Designing a nanobody against RsfS

The target is RsfS, the bacterial ribosomal silencing factor, which keeps the two ribosomal subunits from joining.

Target sequence: MNSRKKALVMAQAAWEKKADNPLLLDVGSTSDVTDYFLVCSANSTRGVKTIVDNIEKTLDEAGEKVIGIEGYSEGNWVLIDSADVVAHVFYEPSRKFYDIESLWIDAPRVKTSFEDDIKKKPGALQEMQAAE

Starting nanobody: EVQLQASGGGFVQPGGSLRLSCAASGSTIRNYIMGWFRQAPGKEREFVSAIPSKLLRLSYYADSVKGRFTISRDNSKNTVYLQMNSLRAEDTATYYCAPVDPVIDIDGSQYWGQGTQVTVSS

The two are predicted to dock like this:
Amino acid sequence: MNSRKKALVMAQAAWEKKADNPLLLDVGSTSDVTDYFLVCSANSTRGVKTIVDNIEKTLDEAGEKVIGIEGYSEGNWVLIDSADVVAHVFYEPSRKFYDIESLWIDAPRVKTSFEDDIKKKPGALQEMQAAE
Amino acid sequence: EVQLQASGGGFVQPGGSLRLSCAASGSTIRNYIMGWFRQAPGKEREFVSAIPSKLLRLSYYADSVKGRFTISRDNSKNTVYLQMNSLRAEDTATYYCAPVDPVIDIDGSQYWGQGTQVTVSS
């Protein structure tokens, strides 16, 4: 599977387990270590582990390798190394505290299929109307 | 109770090198993602570098230090290092080490310690 498609599959797997604010970045031109970063979070350490488990399962079912996972037992910041795609799954306060995604503030963002579904939610419509 | 002490700072001329050490006591750090941070007077603390415990190729560097600083660790010594080359005046700060993935109720004094002063000046 090509790197961009794998990145989108991992992002979708995170979304299916209610990942907060999933962000997929194309870092191939600026990173020496990978082509895509996925950053997302959960409101509990159990939620983090659930997201990580689903990403790993989805990759296994697709025949893609996971080189390693780090930080899983604590569930505060979990790294999933799938070579050309690296996922960062945070417990939400840890994500805010370290703000590592700001290191790639200029990296192109990859649009996901579920971003349009966010806009259709009643809360999102209310926020748009309030901003007017 | 984990105690983290950064050391190895000092005065150095621009273009010089220093090697910082971060030794942990009271508990092991071998399973934690560890980071270096710095704070200049009147500025907010900023991220410098982080190193995973096993997936070492995923070490991170702030853009301002990439190519000049190298993070490493020796888990047998419960220690993390920061090799700083090609130092510049803007690298002048107090340097701290801490787990990058802290517990919710972190006492900053407990994890951050006193730090080590790096001064880059002619």

The site on RsfS spans a sheet carrying Trp77, Leu79 and Val86, the acidic Glu70 and Asp81, nearby loops, and a helical stretch with Phe97 and Tyr98. Numbering runs sequentially along each chain, not by an antibody scheme. Nothing here rests on measurement: all structures and outcomes are computed. Each mutant is made from and compared with the reference, the best design so far, beginning with the starting nanobody. Edits are always to the binder.

True or false: S53Y with L55N would cost the binder some predicted binding. Prediction: true, binding is lost. In the reference's CDR2, Ser53 hydrogen-bonds to the target's Glu70, and Leu55 lies against the target's Gly68, Glu70 and Asp81. The mutant cannot be placed reliably; added bulk or lost hydrophobic contact could be responsible.

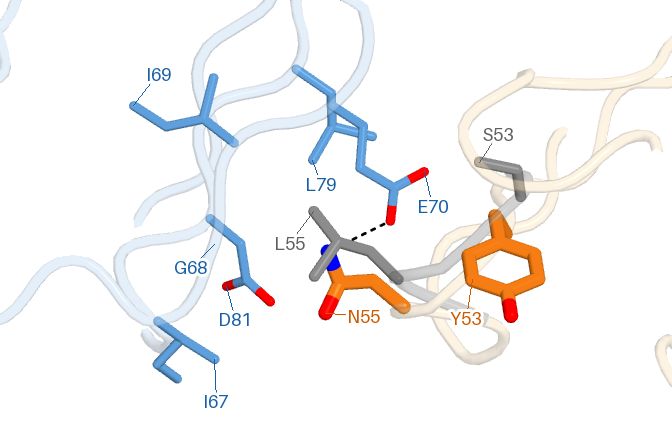
L55N and S53Y near the target's Gly68, Glu70 and Asp81, with old side chains gray, new ones orange and target residues blue. Throughout, dashed lines are the polar contacts of just the one model drawn; the text goes by what most predictions agree on, which may be fewer bonds.

Is modelled binding enhanced by L58E, P99G and D101R? Prediction: no, greatly diminished. Leu58 in CDR2 rests on the target's Val33, Asp81 and Val86. In CDR3, Pro99 makes a backbone hydrogen bond to the target's Tyr98, which Asp101 only grazes. No dependable pose emerges. Glutamate may suit the valines and neighboring acid poorly, and glycine may loosen the loop.

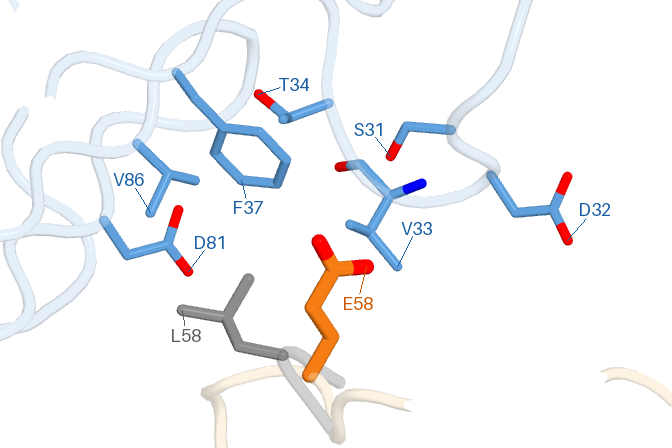
L58E beside the target's Val33, Asp81 and Val86.

Is R57E with V100P expected to be affinity-enhancing or affinity-reducing? Prediction: enhancing, and this becomes the reference. In CDR3, Val100's packing on the target's Trp77 and Tyr98 gives way to a backbone hydrogen bond from Pro100 to the target's Ser94. In CDR2, Glu57 gives up arginine's salt bridge to the target's Asp81 and its hydrogen bond to Val33. Proline may stiffen CDR3 usefully, but the contacts alone do not explain the gain.

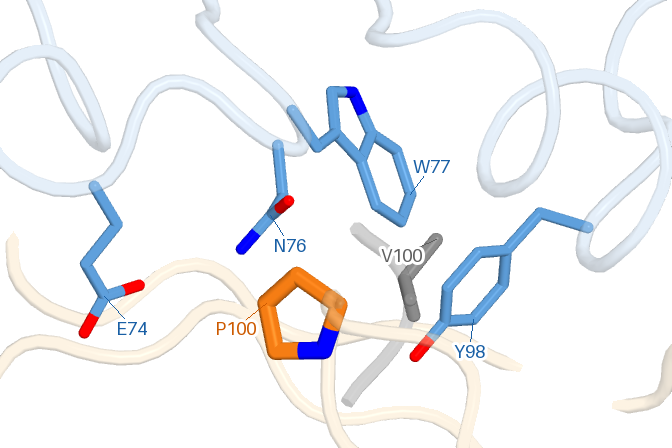
V100P near the target's Trp77 and Tyr98.

Any predicted binding penalty from L55Y with P99M? Prediction: yes, a large one. The reference's Leu55 touches the target's Gly68 and Glu70, and its Pro99 bonds through the backbone to the target's Tyr98. The mutant has no credible placement. A bulky ring in CDR2 or a less rigid CDR3 might be the cause.

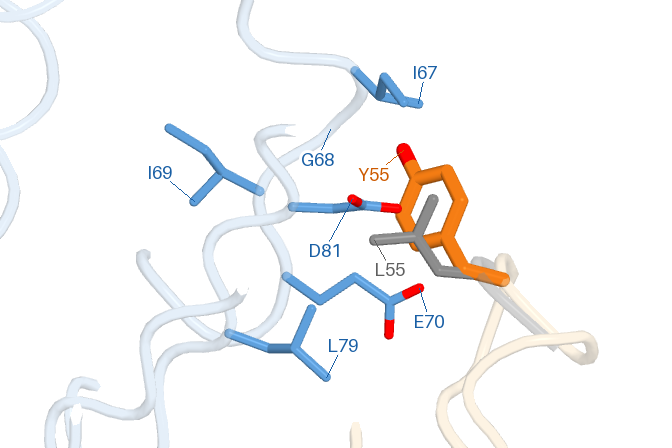
L55Y near the target's Gly68 and Glu70.

Judge the I33M and I104F mutant: does computed binding drop? Prediction: no, it climbs sharply, giving a new reference. Met33 in CDR1 covers the target's Trp77 and Leu79, as isoleucine did. In CDR3, Ile104 had no lasting contact, whereas Phe104 nestles against the target's Asn76, Tyr91, Pro93, Ser94 and Phe97. Burying this ring plausibly drives the gain, though the edits are not separated and the whole binder shifts.

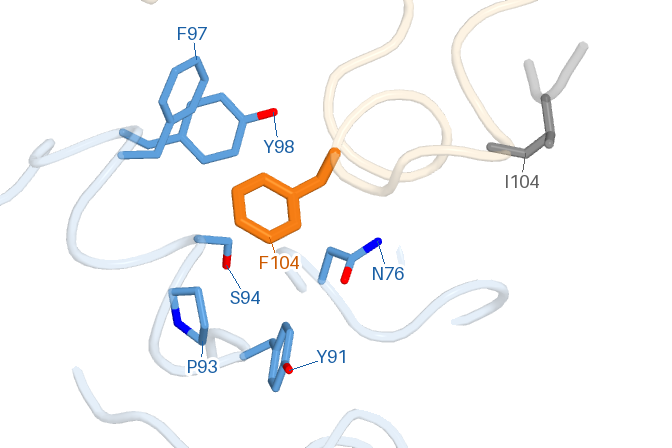
I104F among the target's Asn76, Tyr91, Pro93, Ser94 and Phe97.

True or false: M33L, S53K and L55M would cost the binder some predicted binding. Prediction: true, much is lost. These edits disturb three contacts: Met33 with the target's Trp77 and Leu79, Ser53 with its Glu70, and Leu55 with its Val33 and Asp81. Two substitutions look mild, yet the model finds no convincing pose, leaving the cause open.

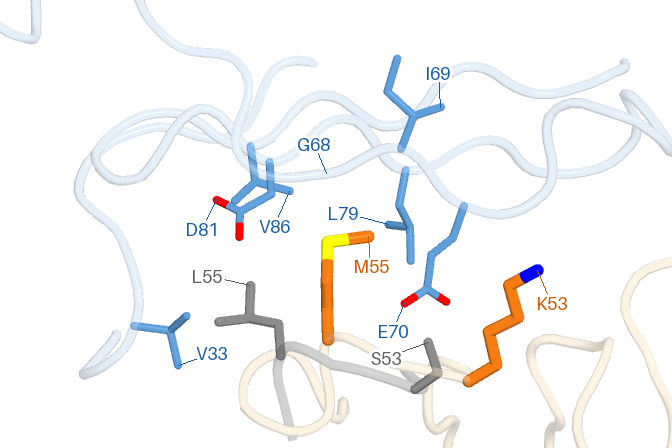
L55M and S53K near the target's Val33, Glu70 and Asp81.

Is modelled binding enhanced by L55R, P102L and S109D? Prediction: yes, enhanced, and the reference takes all three. Where Leu55 merely touched the target's Val33 and Asp81, Arg55 forms a salt bridge with Asp81 and hydrogen-bonds to the backbone of Val33 and Ala83. In CDR3, Leu102 leans on the target's Glu74, which proline only brushed, while position 109 stays out of contact. Arginine's long, charged side chain seems the likeliest contributor.

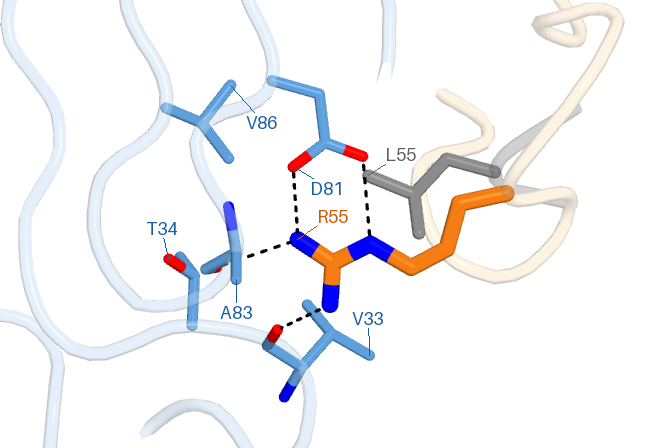
L55R beside the target's Val33, Asp81 and Ala83.

Are N31S, S53G and D105S together expected to be affinity-enhancing or affinity-reducing? Prediction: neither, so the reference stands. Gly53 loses serine's side-chain hydrogen bond to the target's Glu70 but keeps the backbone one, suggesting that the side-chain bond is dispensable. Ser31 in CDR1 gains only a faint contact with that same glutamate. Ser105 in CDR3 removes a negative charge near the target's Glu74, without net benefit.

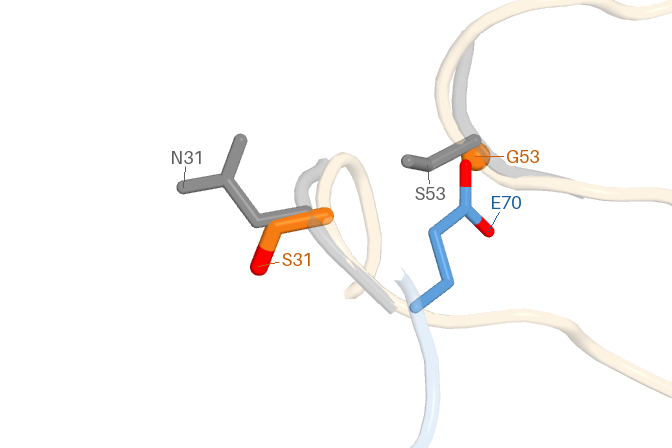
S53G and N31S with the target's Glu70.

Any predicted binding penalty from P52K with F104M? Prediction: yes, a heavy one. Pro52 in CDR2 sits on the target's Leu79; lysine spreads to Glu70 and Trp77 too, while the binder's Arg55 loses both hydrogen bonds to the target backbone. Met104 reaches the target's Tyr98 but leaves Pro93. A distorted CDR2 and a missing ring may both matter.

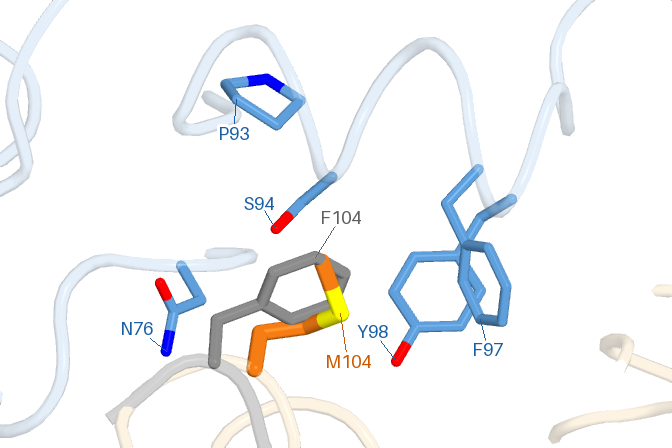
F104M near the target's Pro93, Phe97 and Tyr98.

Judge the A50P and L58K mutant: does computed binding drop? Prediction: yes, steeply. Pro50 in CDR2 keeps alanine's contact with the target's Trp77, but Lys58 abandons the target's Val33 and Val86 and scarcely reaches Asp32. The pose moves, and the binder's Lys54 loses its backbone bond to the target's Glu70. The valines probably prefer a nonpolar partner, although proline could also strain the backbone.

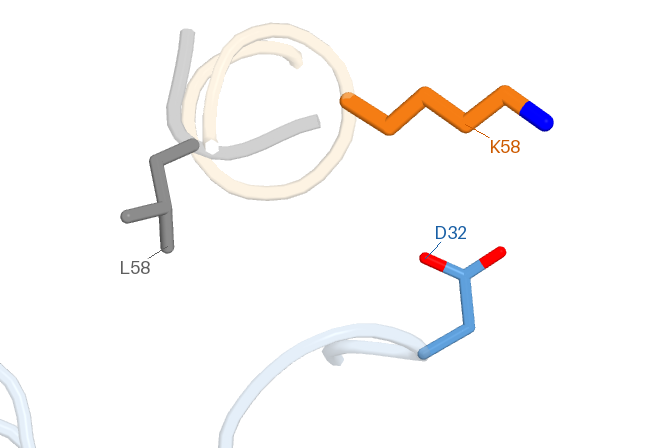
L58K with the target's Asp32.

True or false: R55F with F104Y would cost the binder some predicted binding. Prediction: true, and the loss is large. Phe55 lies along the target's Gly68, Glu70 and Asp81 without arginine's salt bridge or hydrogen bonds. Tyr104 keeps phenylalanine's partners and adds the target's Tyr91, but the binder's Asp101 loses its hold on the target's Glu74. The lost polar bonds may outweigh the extra packing.

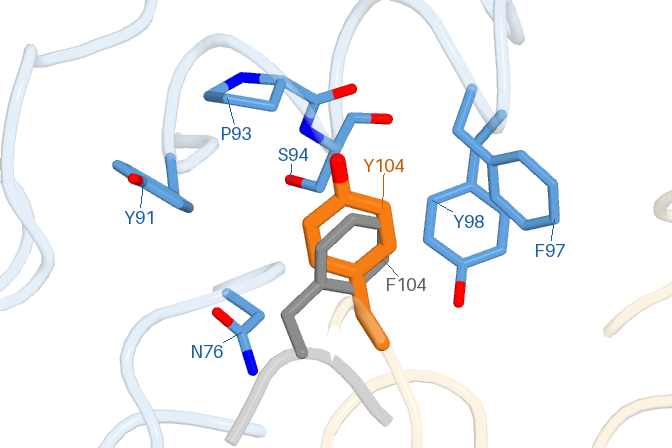
F104Y among the target's Asn76, Tyr91, Pro93 and Phe97.

Is modelled binding enhanced by R55S, L58S and F104V? Prediction: no, severely diminished. Smaller side chains replace the binder's links to the target's Asp81, its two valines and the patch around Phe97. No trustworthy pose remains, presumably because several anchors go at once.

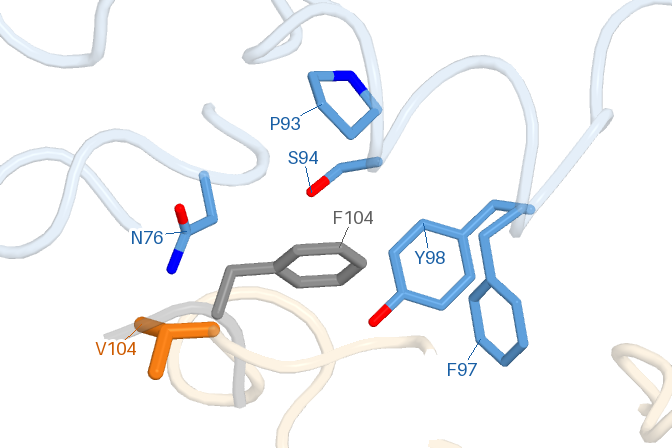
F104V near the target's Pro93, Ser94 and Phe97.

Is R55I with F104L expected to be affinity-enhancing or affinity-reducing? Prediction: reducing. Ile55 touches the target's Asp81 and Val86 but cannot form a salt bridge. Leu104 keeps the target's Ser94 and Phe97 and adds Tyr98, yet loses Asn76 and Pro93. Hydrophobicity alone appears insufficient for this pair of positions.

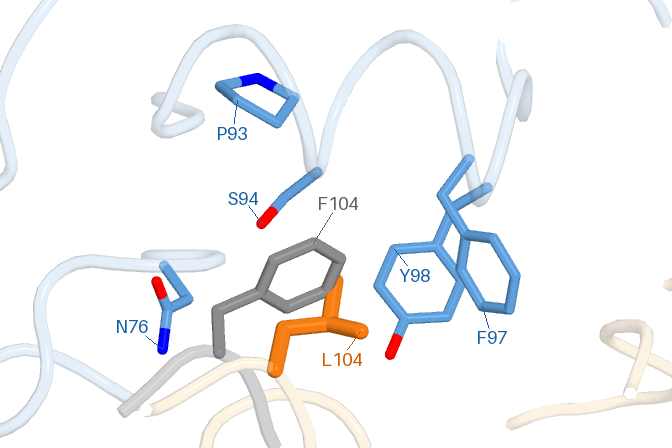
F104L near the target's Asn76, Pro93, Phe97 and Tyr98.

Any predicted binding penalty from S53N with R55F? Prediction: yes, a penalty. Asn53 retains only the backbone bond to the target's Glu70, and Phe55 trades arginine's polar bonds for simple contact with the target's Val33 and Asp81. Since the earlier glycine mutant tolerated the same loss at 53, suspicion falls on removing Arg55.

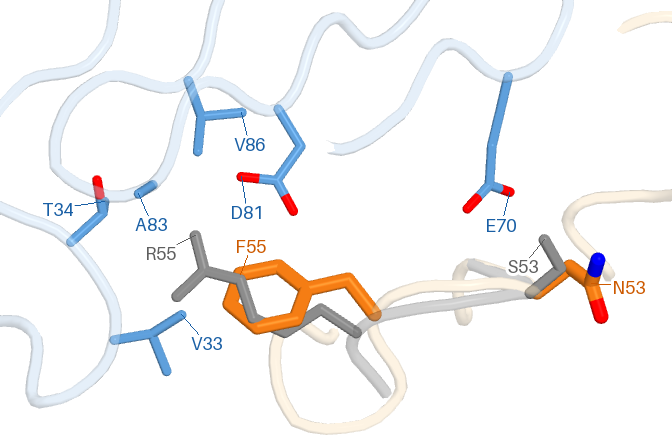
R55F and S53N near the target's Val33, Glu70 and Asp81.

Judge the P100L and D101L mutant: does computed binding drop? Prediction: yes, a long way. In the current reference, Pro100 lies against the target's Trp77 and Tyr98, and Asp101 hydrogen-bonds to the target backbone from Glu74 through Trp77. Leucine offers neither proline's rigidity nor aspartate's hydrogen-bond acceptors, which may be why the mutant has no reliable pose.

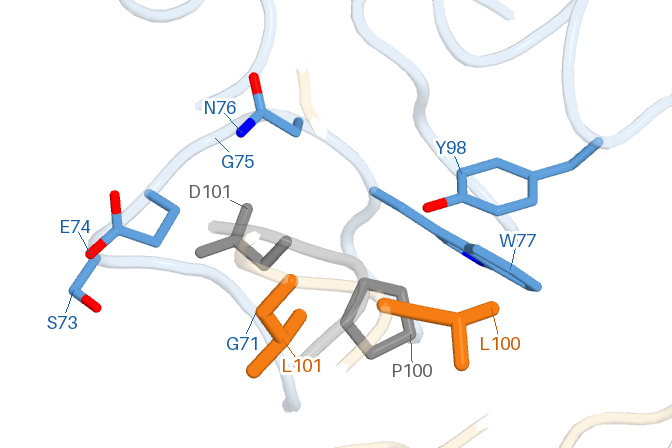
D101L and P100L beside the target's Glu74 to Trp77 and Tyr98.

True or false: A50G with S53R would cost the binder some predicted binding. Prediction: false; binding is about the same, and the reference stays. Gly50 gives up alanine's contact with the target's Trp77. Arg53 lacks serine's side-chain bond but keeps the backbone bond to the target's Glu70 and rests against it. The changes may be minor or may cancel.

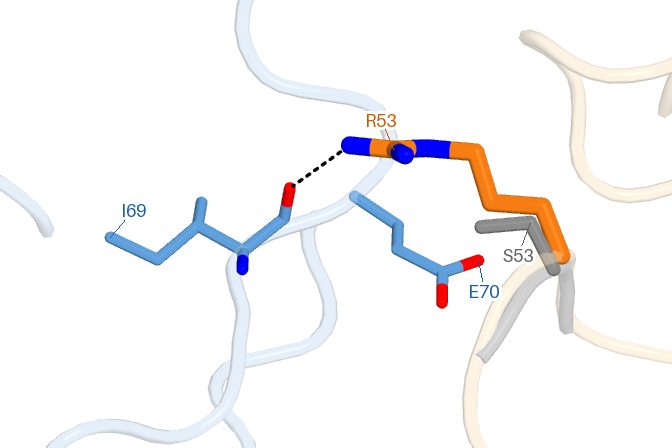
S53R beside the target's Ile69 and Glu70.

The best design carries I33M, L55R, R57E, V100P, P102L, I104F and S109D. Its modelled interface is confident, and it is predicted to bind far better than the start.

Final sequence: EVQLQASGGGFVQPGGSLRLSCAASGSTIRNYMMGWFRQAPGKEREFVSAIPSKRLELSYYADSVKGRFTISRDNSKNTVYLQMNSLRAEDTATYYCAPPDLVFDIDGDQYWGQGTQVTVSS

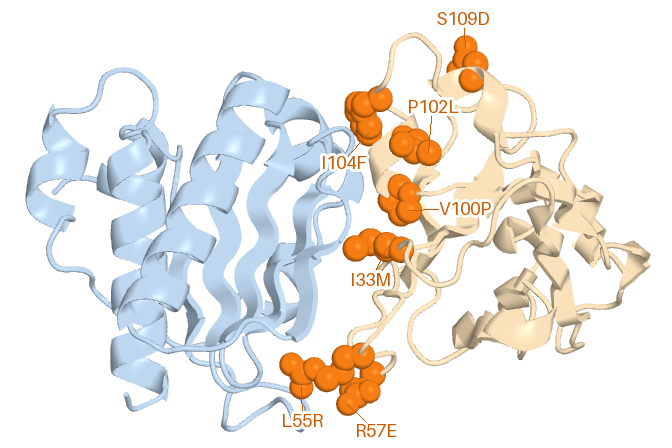
The final complex, with the target pale blue, the binder pale orange and side chains that differ from the start as orange spheres.

The predictions favor a nonpolar center with polar anchors at its edges. The binder's Met33, Pro52 and Pro100, with framework residues Phe37, Phe47 and Tyr60, cover the target's Trp77, Leu79, Phe97 and Tyr98. They also favor phenylalanine at binder position 104 against the target's Pro93 and Phe97, leucine at 58 against Val33 and Val86, arginine at 55 facing Asp81, and aspartate at 101 gripping the backbone from Glu74 to Trp77. Binder position 53 accepts glycine or arginine in mutants that keep its backbone bond to the target's Glu70.

The predictions argue against charge at binder position 58, replacing Arg55 or Phe104, and disturbing Pro52 or the stretch from Pro99 to Asp101. Because every mutant combines edits, each of these preferences is an inference.